Student: The target is a plasmid stabilization system protein from Cyanophyceae.

Target sequence: MIYQVSITTLAFRDADNAYQWFRASNEQFANEWFKGLIEAIDTLQQLPSLCTLAPESKEFDREIRQLLYKKSKTNCYRIIFGIVESSVIIYRIRHTSQQYLSKEGFDI

Starting nanobody: QVQLQESGGGLVQPGGSLRLSCAASGTNSDLFWPGWYRQAPGKERELVASILGDGITYYAESVEGRFTISRDNVKNTLYLQMNSLKPEDTAMYYCRDRFRNSWGQGTQVTVSS

Here is the predicted structure of the unmutated complex.
């Protein structure tokens, strides 16, 4: 089964903010980081249910999952998503050092 | 340098449809973070739709379900299919690759009876 992948306004802003932050100091790294992020998200077209539940999932009556995008030991992002029918919806993209979100941190 | 050329705008009645095209050309003309933006009179430009990777899509809430973004990697062209058009969709429409610093000239969409 191939899933359609979409991204929320919040997740789009998360990715853009991270990219702009990296670009301010190293444009080549920022470009490579972004390419890798997109490649990681593309993997969710297949078998997204194999990704582990996110810690935030316990706050919802639906499964919230995460995929780790690791660029280095200190550069690791959580791609936080849900599965609705045949679609994957990227809710947030957050550095692993950021606090877990409450329900209000999602636009579900 | 990438060059972007929008086309397909025009005057259409409410409920009508238009298909916008954005042709990318020039050195390194691959679109990496492409999207459609629009600017209504007196307003700031806003992101309408974007498509990434192997078809990861974003739509602004005001257009979701009515607009469809797509691209043809062989022709290096970005498309926006706009259905069920409303007067509030009237704007100049631009394509842009967020990864790059350039805009096209835009194409006018006017929805009026």
């Amino acid at each position: 089964m191939i899933y359609q992948v979409s991204i929320t306004t919040l997740a789009f802003r998360d990715a853009d903010n991270a990219y702009q932050w990296f670009r301010a100091s190293n444009e080549q790294f920022a470009n490579e980081w972004f390419k890798g992020l997109i490649e990681a998200i593309d993997t969710l077209q297949q078998l997204p249910s194999l990704c582990t539940l996110a810690p935030e999932s316990k706050e919802f009556d639906r499964e919230i999952r995460q995929l780790l995008y690791k660029k280095s030991k200190t550069n690791c992002y959580r791609i936080i998503f849900g599965i609705v029918e045949s679609s994957v919806i990227i809710y947030r993209i957050r550095h692993t050092s950021q606090q877990y979100l409450s329900k209000e941190g999602f636009d579900i | 340098q990438v060059q972007l050329q929008e086309s397909g705008g025009g005057l259409v009645q409410p409920g009508g449809s238009l298909r916008l095209s954005c042709a990318a050309s020039g050195t390194n003309s691959d679109l990496f973070w492409p999207g459609w933006y629009r600017q209504a009179p007196g307003k700031e430009r806003e992101l309408v739709a974007s498509i990434l990777g192997d078809g990861i899509t974003y739509y602004a809430e005001s257009v979701e379900g009515r607009f469809t973004i797509s691209r043809d990697n062989v022709k290096n062209t970005l498309y926006l299919q706009m259905n069920s058009l409303k007067p509030e969709d009237t704007a100049m429409y631009y394509c842009r690759d967020r990864f790059r610093n350039s805009w096209g000239q835009g194409t006018q969409v006017t929805v009026s009876s």

Tutor: Every structure and binding outcome here comes from computation rather than measurement.

Student: What does I56M do to the nanobody?

Tutor: Predicted affinity decreases sharply. Ile56, numbered sequentially along the chain, sits in CDR2 and packs against the target's Val5, Ile7 and Ile41. With methionine, no reliable binding pose emerges. This hydrophobic patch probably suits a compact, branched side chain better than a long, flexible one.

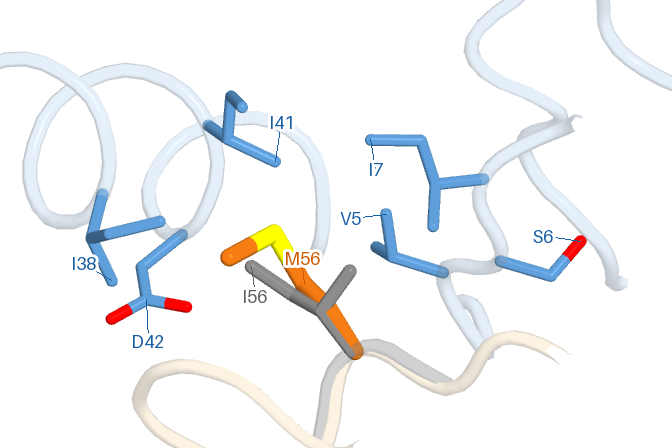
Close-up of I56M near target Val5, Ile7 and Ile41, with the old side chain gray, the new one orange and target residues blue. Dashes in these pictures mark polar contacts in a single prediction; the text follows the consensus of the predictions, so the two can differ.

Student: How about R98V, in CDR3?

Tutor: The modelled interaction gets weaker. Arg98 forms a salt bridge with Asp16 on a target helix. Valine is short and uncharged, so it cannot replace that pairing, which may be why the variant's placement becomes uncertain.

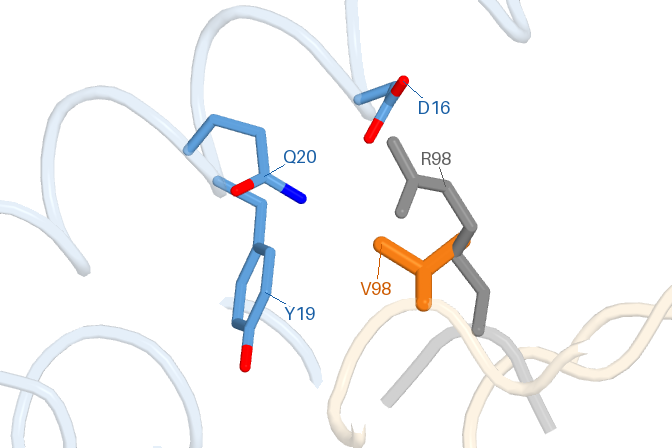
R98V with target Asp16, Tyr19 and Gln20.

Student: And G53N, in CDR2?

Tutor: It is predicted to be very harmful. Gly53 only grazes the target's Ile38 and Asp42, and the asparagine variant has no dependable pose. A side chain may crowd that helix, or the loop may need backbone angles that glycine adopts most easily.

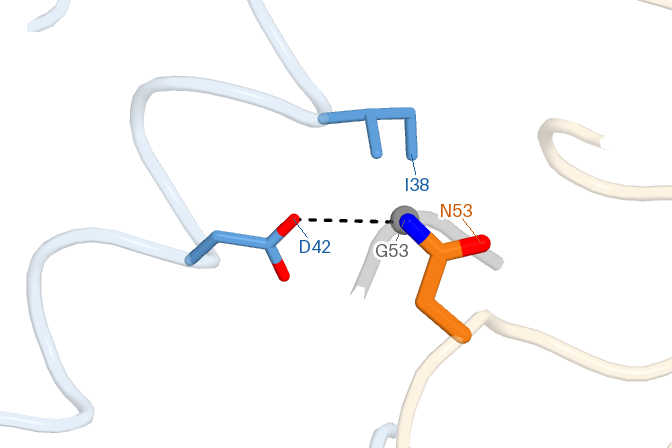
G53N beside target Ile38 and Asp42.

Student: What happens with Y58N?

Tutor: This is computed to be unfavorable. Tyr58 in CDR2 lies against the target's Ile7, Thr8, Thr9 and Phe12 and hydrogen-bonds to Thr9. The variant cannot be placed with confidence. Asparagine can make hydrogen bonds too, but it presumably cannot replace the ring's broad packing surface.

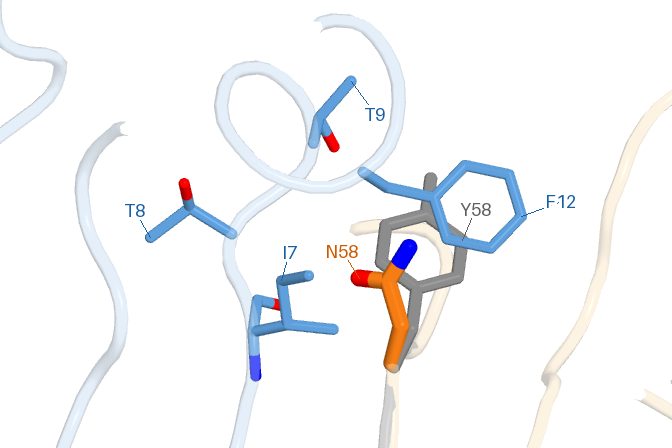
Y58N with target Ile7, Thr8, Thr9 and Phe12.

Student: What about N101F, in CDR3?

Tutor: Predicted affinity decreases. Asn101 makes only glancing contact with the target's Arg23, and phenylalanine leaves the pose in doubt. So light a contact explains little, though a large nonpolar ring may be ill suited to this polar edge.

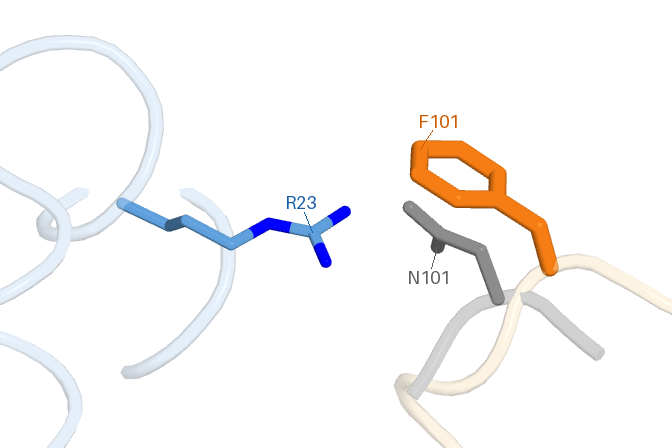
N101F near target Arg23.

Student: How does R98K fare?

Tutor: It is predicted to be helpful. Lysine keeps the salt bridge that arginine makes with target Asp16, while the nanobody's Trp33 loses its contact with Ala15. Retaining the charge probably matters, but the contacts don't show why lysine is preferred. This variant becomes the parent sequence.

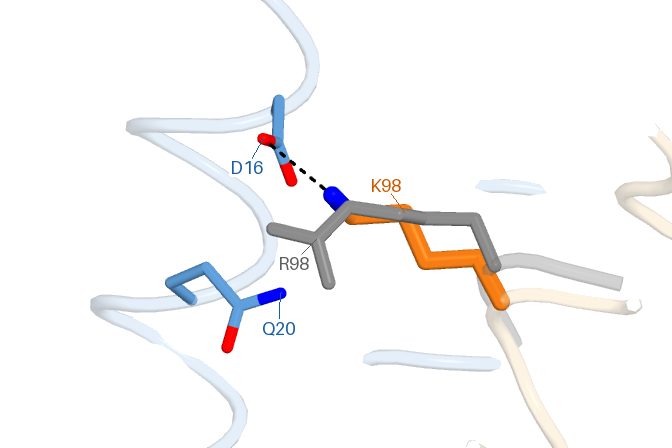
R98K with target Asp16 and Gln20.

Student: What does N28G do, in CDR1?

Tutor: The modelled interaction gets much weaker. Asn28 has no consistent contact with the target, yet the glycine variant lacks a reliable pose. The contacts offer no explanation. One possibility is that glycine loosens the loop that presents the nanobody's Phe32 and Trp33.

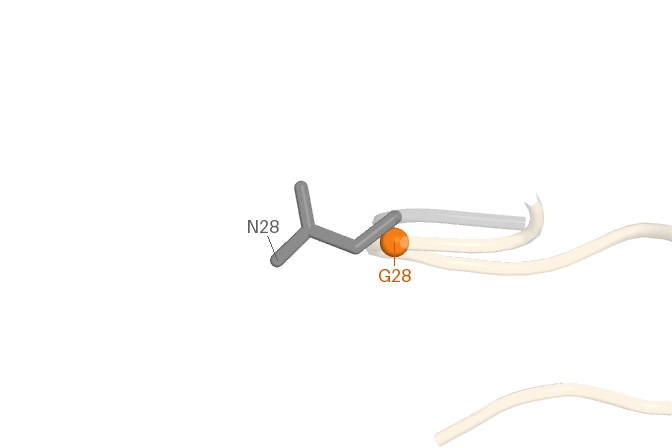
N28G, with no target residue close enough to be drawn.

Student: And S50F, in CDR2?

Tutor: That is computed to be strongly unfavorable. Ser50 rests against target Phe12, and phenylalanine reaches both Phe12 and Ile7. However, the nanobody's Leu47 and Tyr58 both lose their packing on Phe12. The new ring seems to gain its contacts by disrupting those of its neighbours.

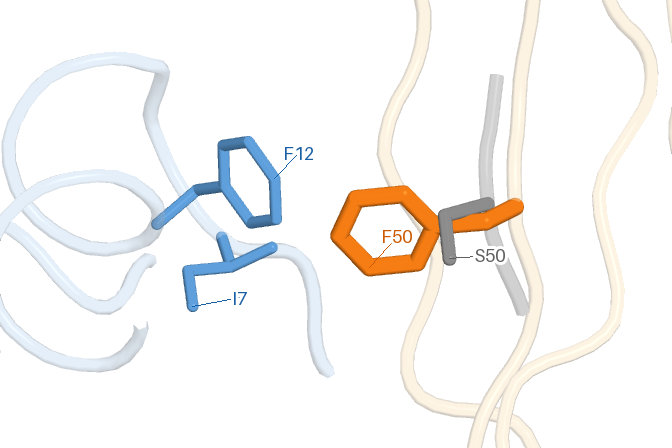
S50F with target Ile7 and Phe12.

Student: What comes of G53D?

Tutor: Predicted affinity falls steeply. Glycine's light touch on target Ile38 and Asp42 gives way to an uncertain pose. Aspartate could repel Asp42, but neutral asparagine also fares badly, so limited room or backbone shape is the likelier shared cause.

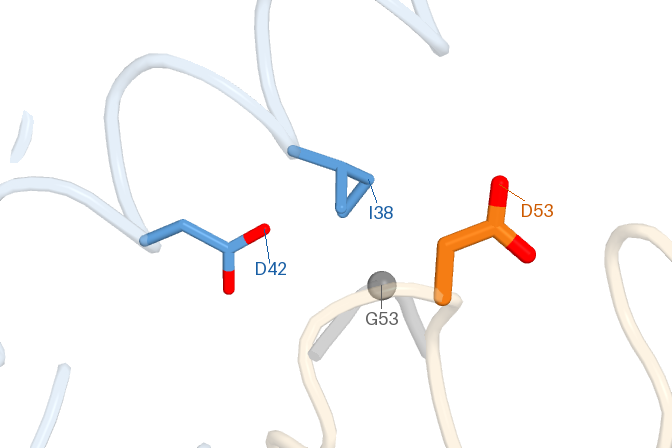
G53D beside target Ile38 and Asp42.

Student: How about L52M, also in CDR2?

Tutor: The modelled interaction gets stronger. In the parent sequence, Leu52 packs against the target's Phe34 and Ile38. Methionine keeps both and also reaches Phe12, although the nanobody's Ser50 loses contact with that ring. The longer, flexible side chain may fit better between these hydrophobic residues. L52M joins R98K in the parent sequence.

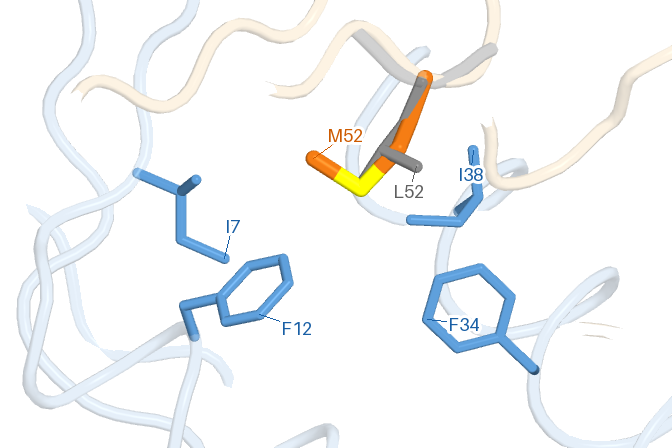
L52M among target Ile7, Phe12, Phe34 and Ile38.

Student: What about G53V?

Tutor: It is predicted to be highly harmful. Valine might seem a natural partner for target Ile38, which glycine just brushes, but no trustworthy pose results. Polar, acidic and hydrophobic replacements all do poorly, suggesting that the difficulty lies in having a side chain here.

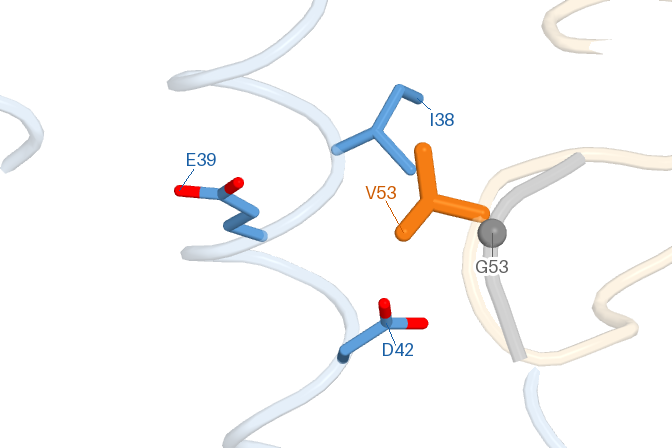
G53V with target Ile38, Glu39 and Asp42.

Student: And N101E?

Tutor: Predicted affinity decreases greatly. In the current parent sequence, Asn101 hydrogen-bonds to target Arg23. Glutamate could in principle form a salt bridge there, but the variant has no settled pose. Nearby target Glu27 might repel it; since phenylalanine is also disfavored, asparagine's small size and neutral amide may simply fit best.

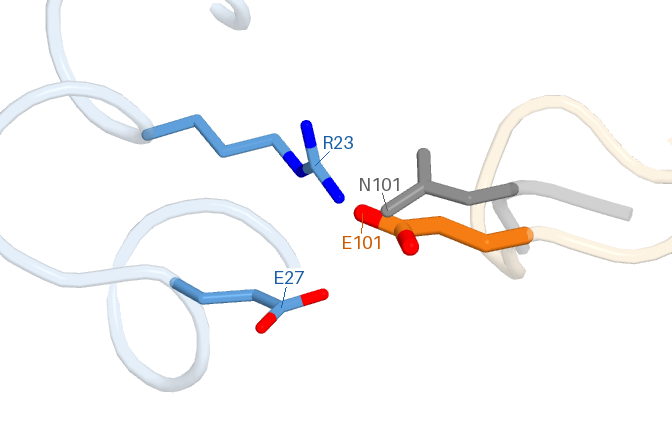
N101E near target Arg23 and Glu27.

Student: What does D54N do, in CDR2?

Tutor: The edit is computed to be very unfavorable. Asp54 makes a backbone hydrogen bond to target Asp42 and both packs against and hydrogen-bonds to Gln45. With asparagine the nanobody shifts, and residue 54 lies against Tyr19 instead. The nanobody's Ile56 loses Ile38 and Ile41, and its Thr57 loses a backbone bond to Val5. Those losses plausibly explain the outcome, though it is unclear why so modest an edit moves the pose.

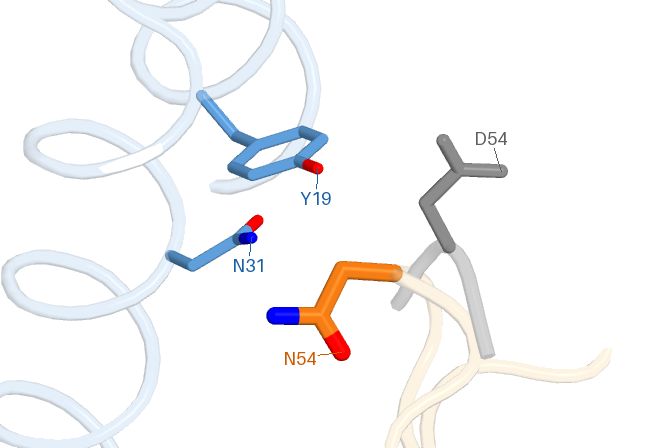
D54N with target Tyr19 and Asn31.

Student: How does M52A turn out?

Tutor: The modelled interaction becomes far weaker. Met52 packs against target Phe12, Phe34 and Ile38, whereas alanine only skims Ile7 and Thr9, in a different binding pose. A methyl group is probably too small to fill the hydrophobic space that leucine or methionine occupies.

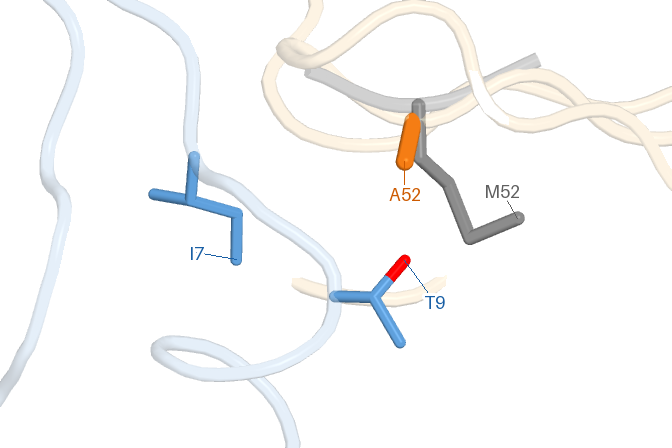
M52A with target Ile7 and Thr9.

Student: What happens with T57I?

Tutor: There is a large decrease in predicted affinity. Thr57 in CDR2 pairs backbone to backbone with Val5 and Ile7 on a target strand. Isoleucine keeps only the Ile7 pairing, and the nanobody's Asp54 loses its backbone bond to Asp42. Even when the contacts run through the backbone, a bulkier, nonpolar side chain can apparently upset their alignment.

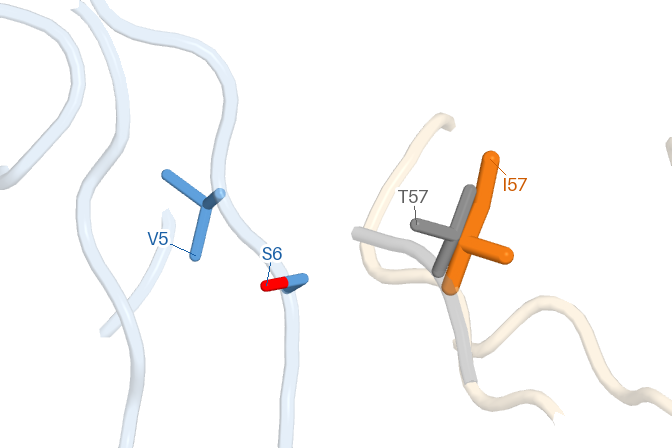
T57I beside target Val5 and Ser6.

Student: And F99Y, in CDR3?

Tutor: This is predicted to be very harmful. Phe99 nestles among the target's Tyr19, Asn31, Phe34 and Lys35. Tyrosine adds only a hydroxyl, yet the pose becomes unreliable. That group may lack room, or be buried without a hydrogen-bonding partner.

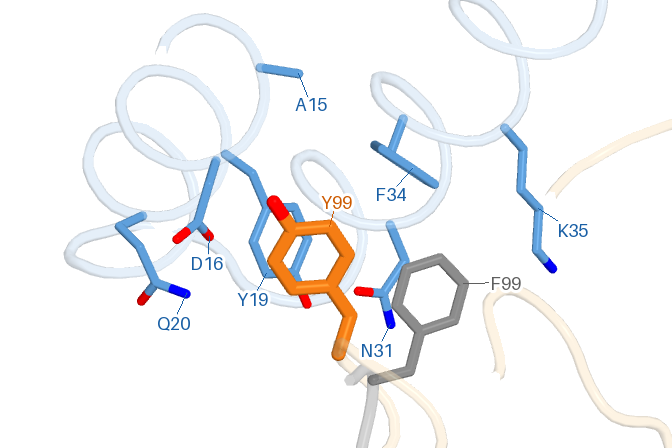
F99Y among target Tyr19, Asn31, Phe34 and Lys35.

Student: What about K98E?

Tutor: The modelled interaction weakens drastically. Lys98 forms the salt bridge with target Asp16, and the glutamate variant has no convincing pose. Reversing the charge likely replaces attraction with repulsion. Together with the valine result, this points to a need for positive charge here.

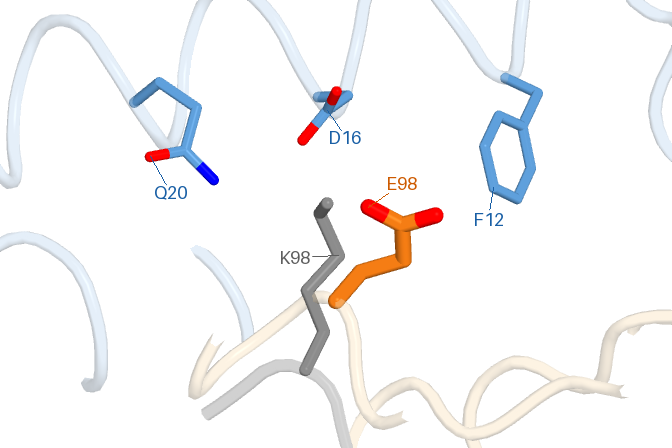
K98E with target Phe12, Asp16 and Gln20.

Student: How does D54R fare?

Tutor: Predicted affinity increases. Like aspartate, arginine makes a backbone hydrogen bond to target Asp42. It also packs against that residue, and a backbone hydrogen bond to Gln45 replaces the earlier bond and packing there. A positive side chain may suit the acidic neighbour, although no salt bridge appears. Merely removing the negative charge seems insufficient, given the asparagine result. This edit is carried forward.

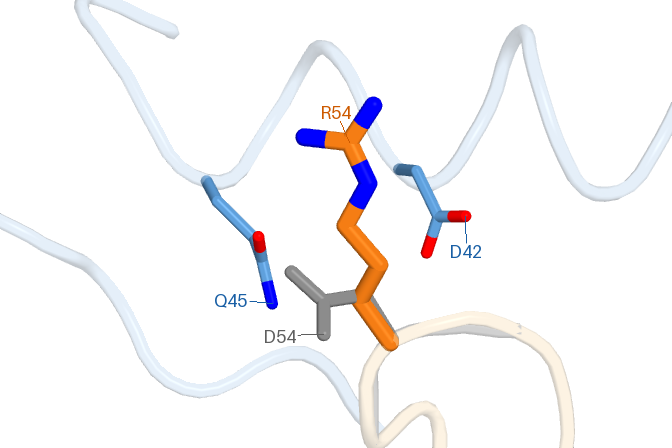
D54R with target Asp42 and Gln45.

Student: Which design is best overall?

Tutor: The one combining R98K, L52M and D54R. Its predicted binding is much stronger than that of the starting nanobody, and its interface is modelled with confidence.

Final sequence: QVQLQESGGGLVQPGGSLRLSCAASGTNSDLFWPGWYRQAPGKERELVASIMGRGITYYAESVEGRFTISRDNVKNTLYLQMNSLKPEDTAMYYCRDKFRNSWGQGTQVTVSS

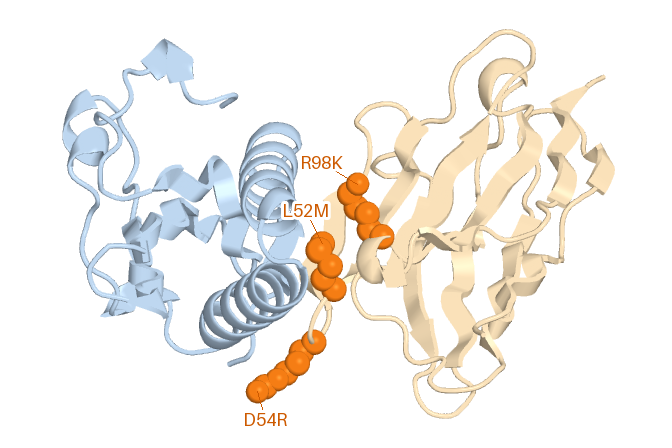
The whole final complex, with the target pale blue, the nanobody pale orange and the side chains that differ from the start as orange spheres.

Student: So what does this target want from a binder?

Tutor: The predictions favor closely fitted hydrophobic packing with polar anchors around it. Methionine at binder position 52 covers target Phe34 and Ile38, and isoleucine at 56 meets Val5, Ile38 and Ile41. Tyrosine at 58 spans Ile7, Thr8, Thr9 and Phe12, while phenylalanine at 99 sits among Tyr19, Asn31, Phe34 and Lys35. The binder's Phe32, Trp33 and Leu47 also pack against the target, though no variant tests them.

For the anchors, the predictions favor a positive residue at 98, preferably lysine, facing target Asp16; arginine at 54 beside Asp42 and Gln45; and threonine at 57, pairing with the target strand. They also favor keeping the binder's Gly53, Ser50, Asn28 and Asn101, despite their sparse or absent contacts.

They argue against adding a side chain at 53, a bulky ring at 50 or a hydroxyl at 99, against shrinking 52 or 58, and against glutamate at 98 or 101. Even conservative swaps, such as methionine at 56 or asparagine at 54, can carry a large predicted cost.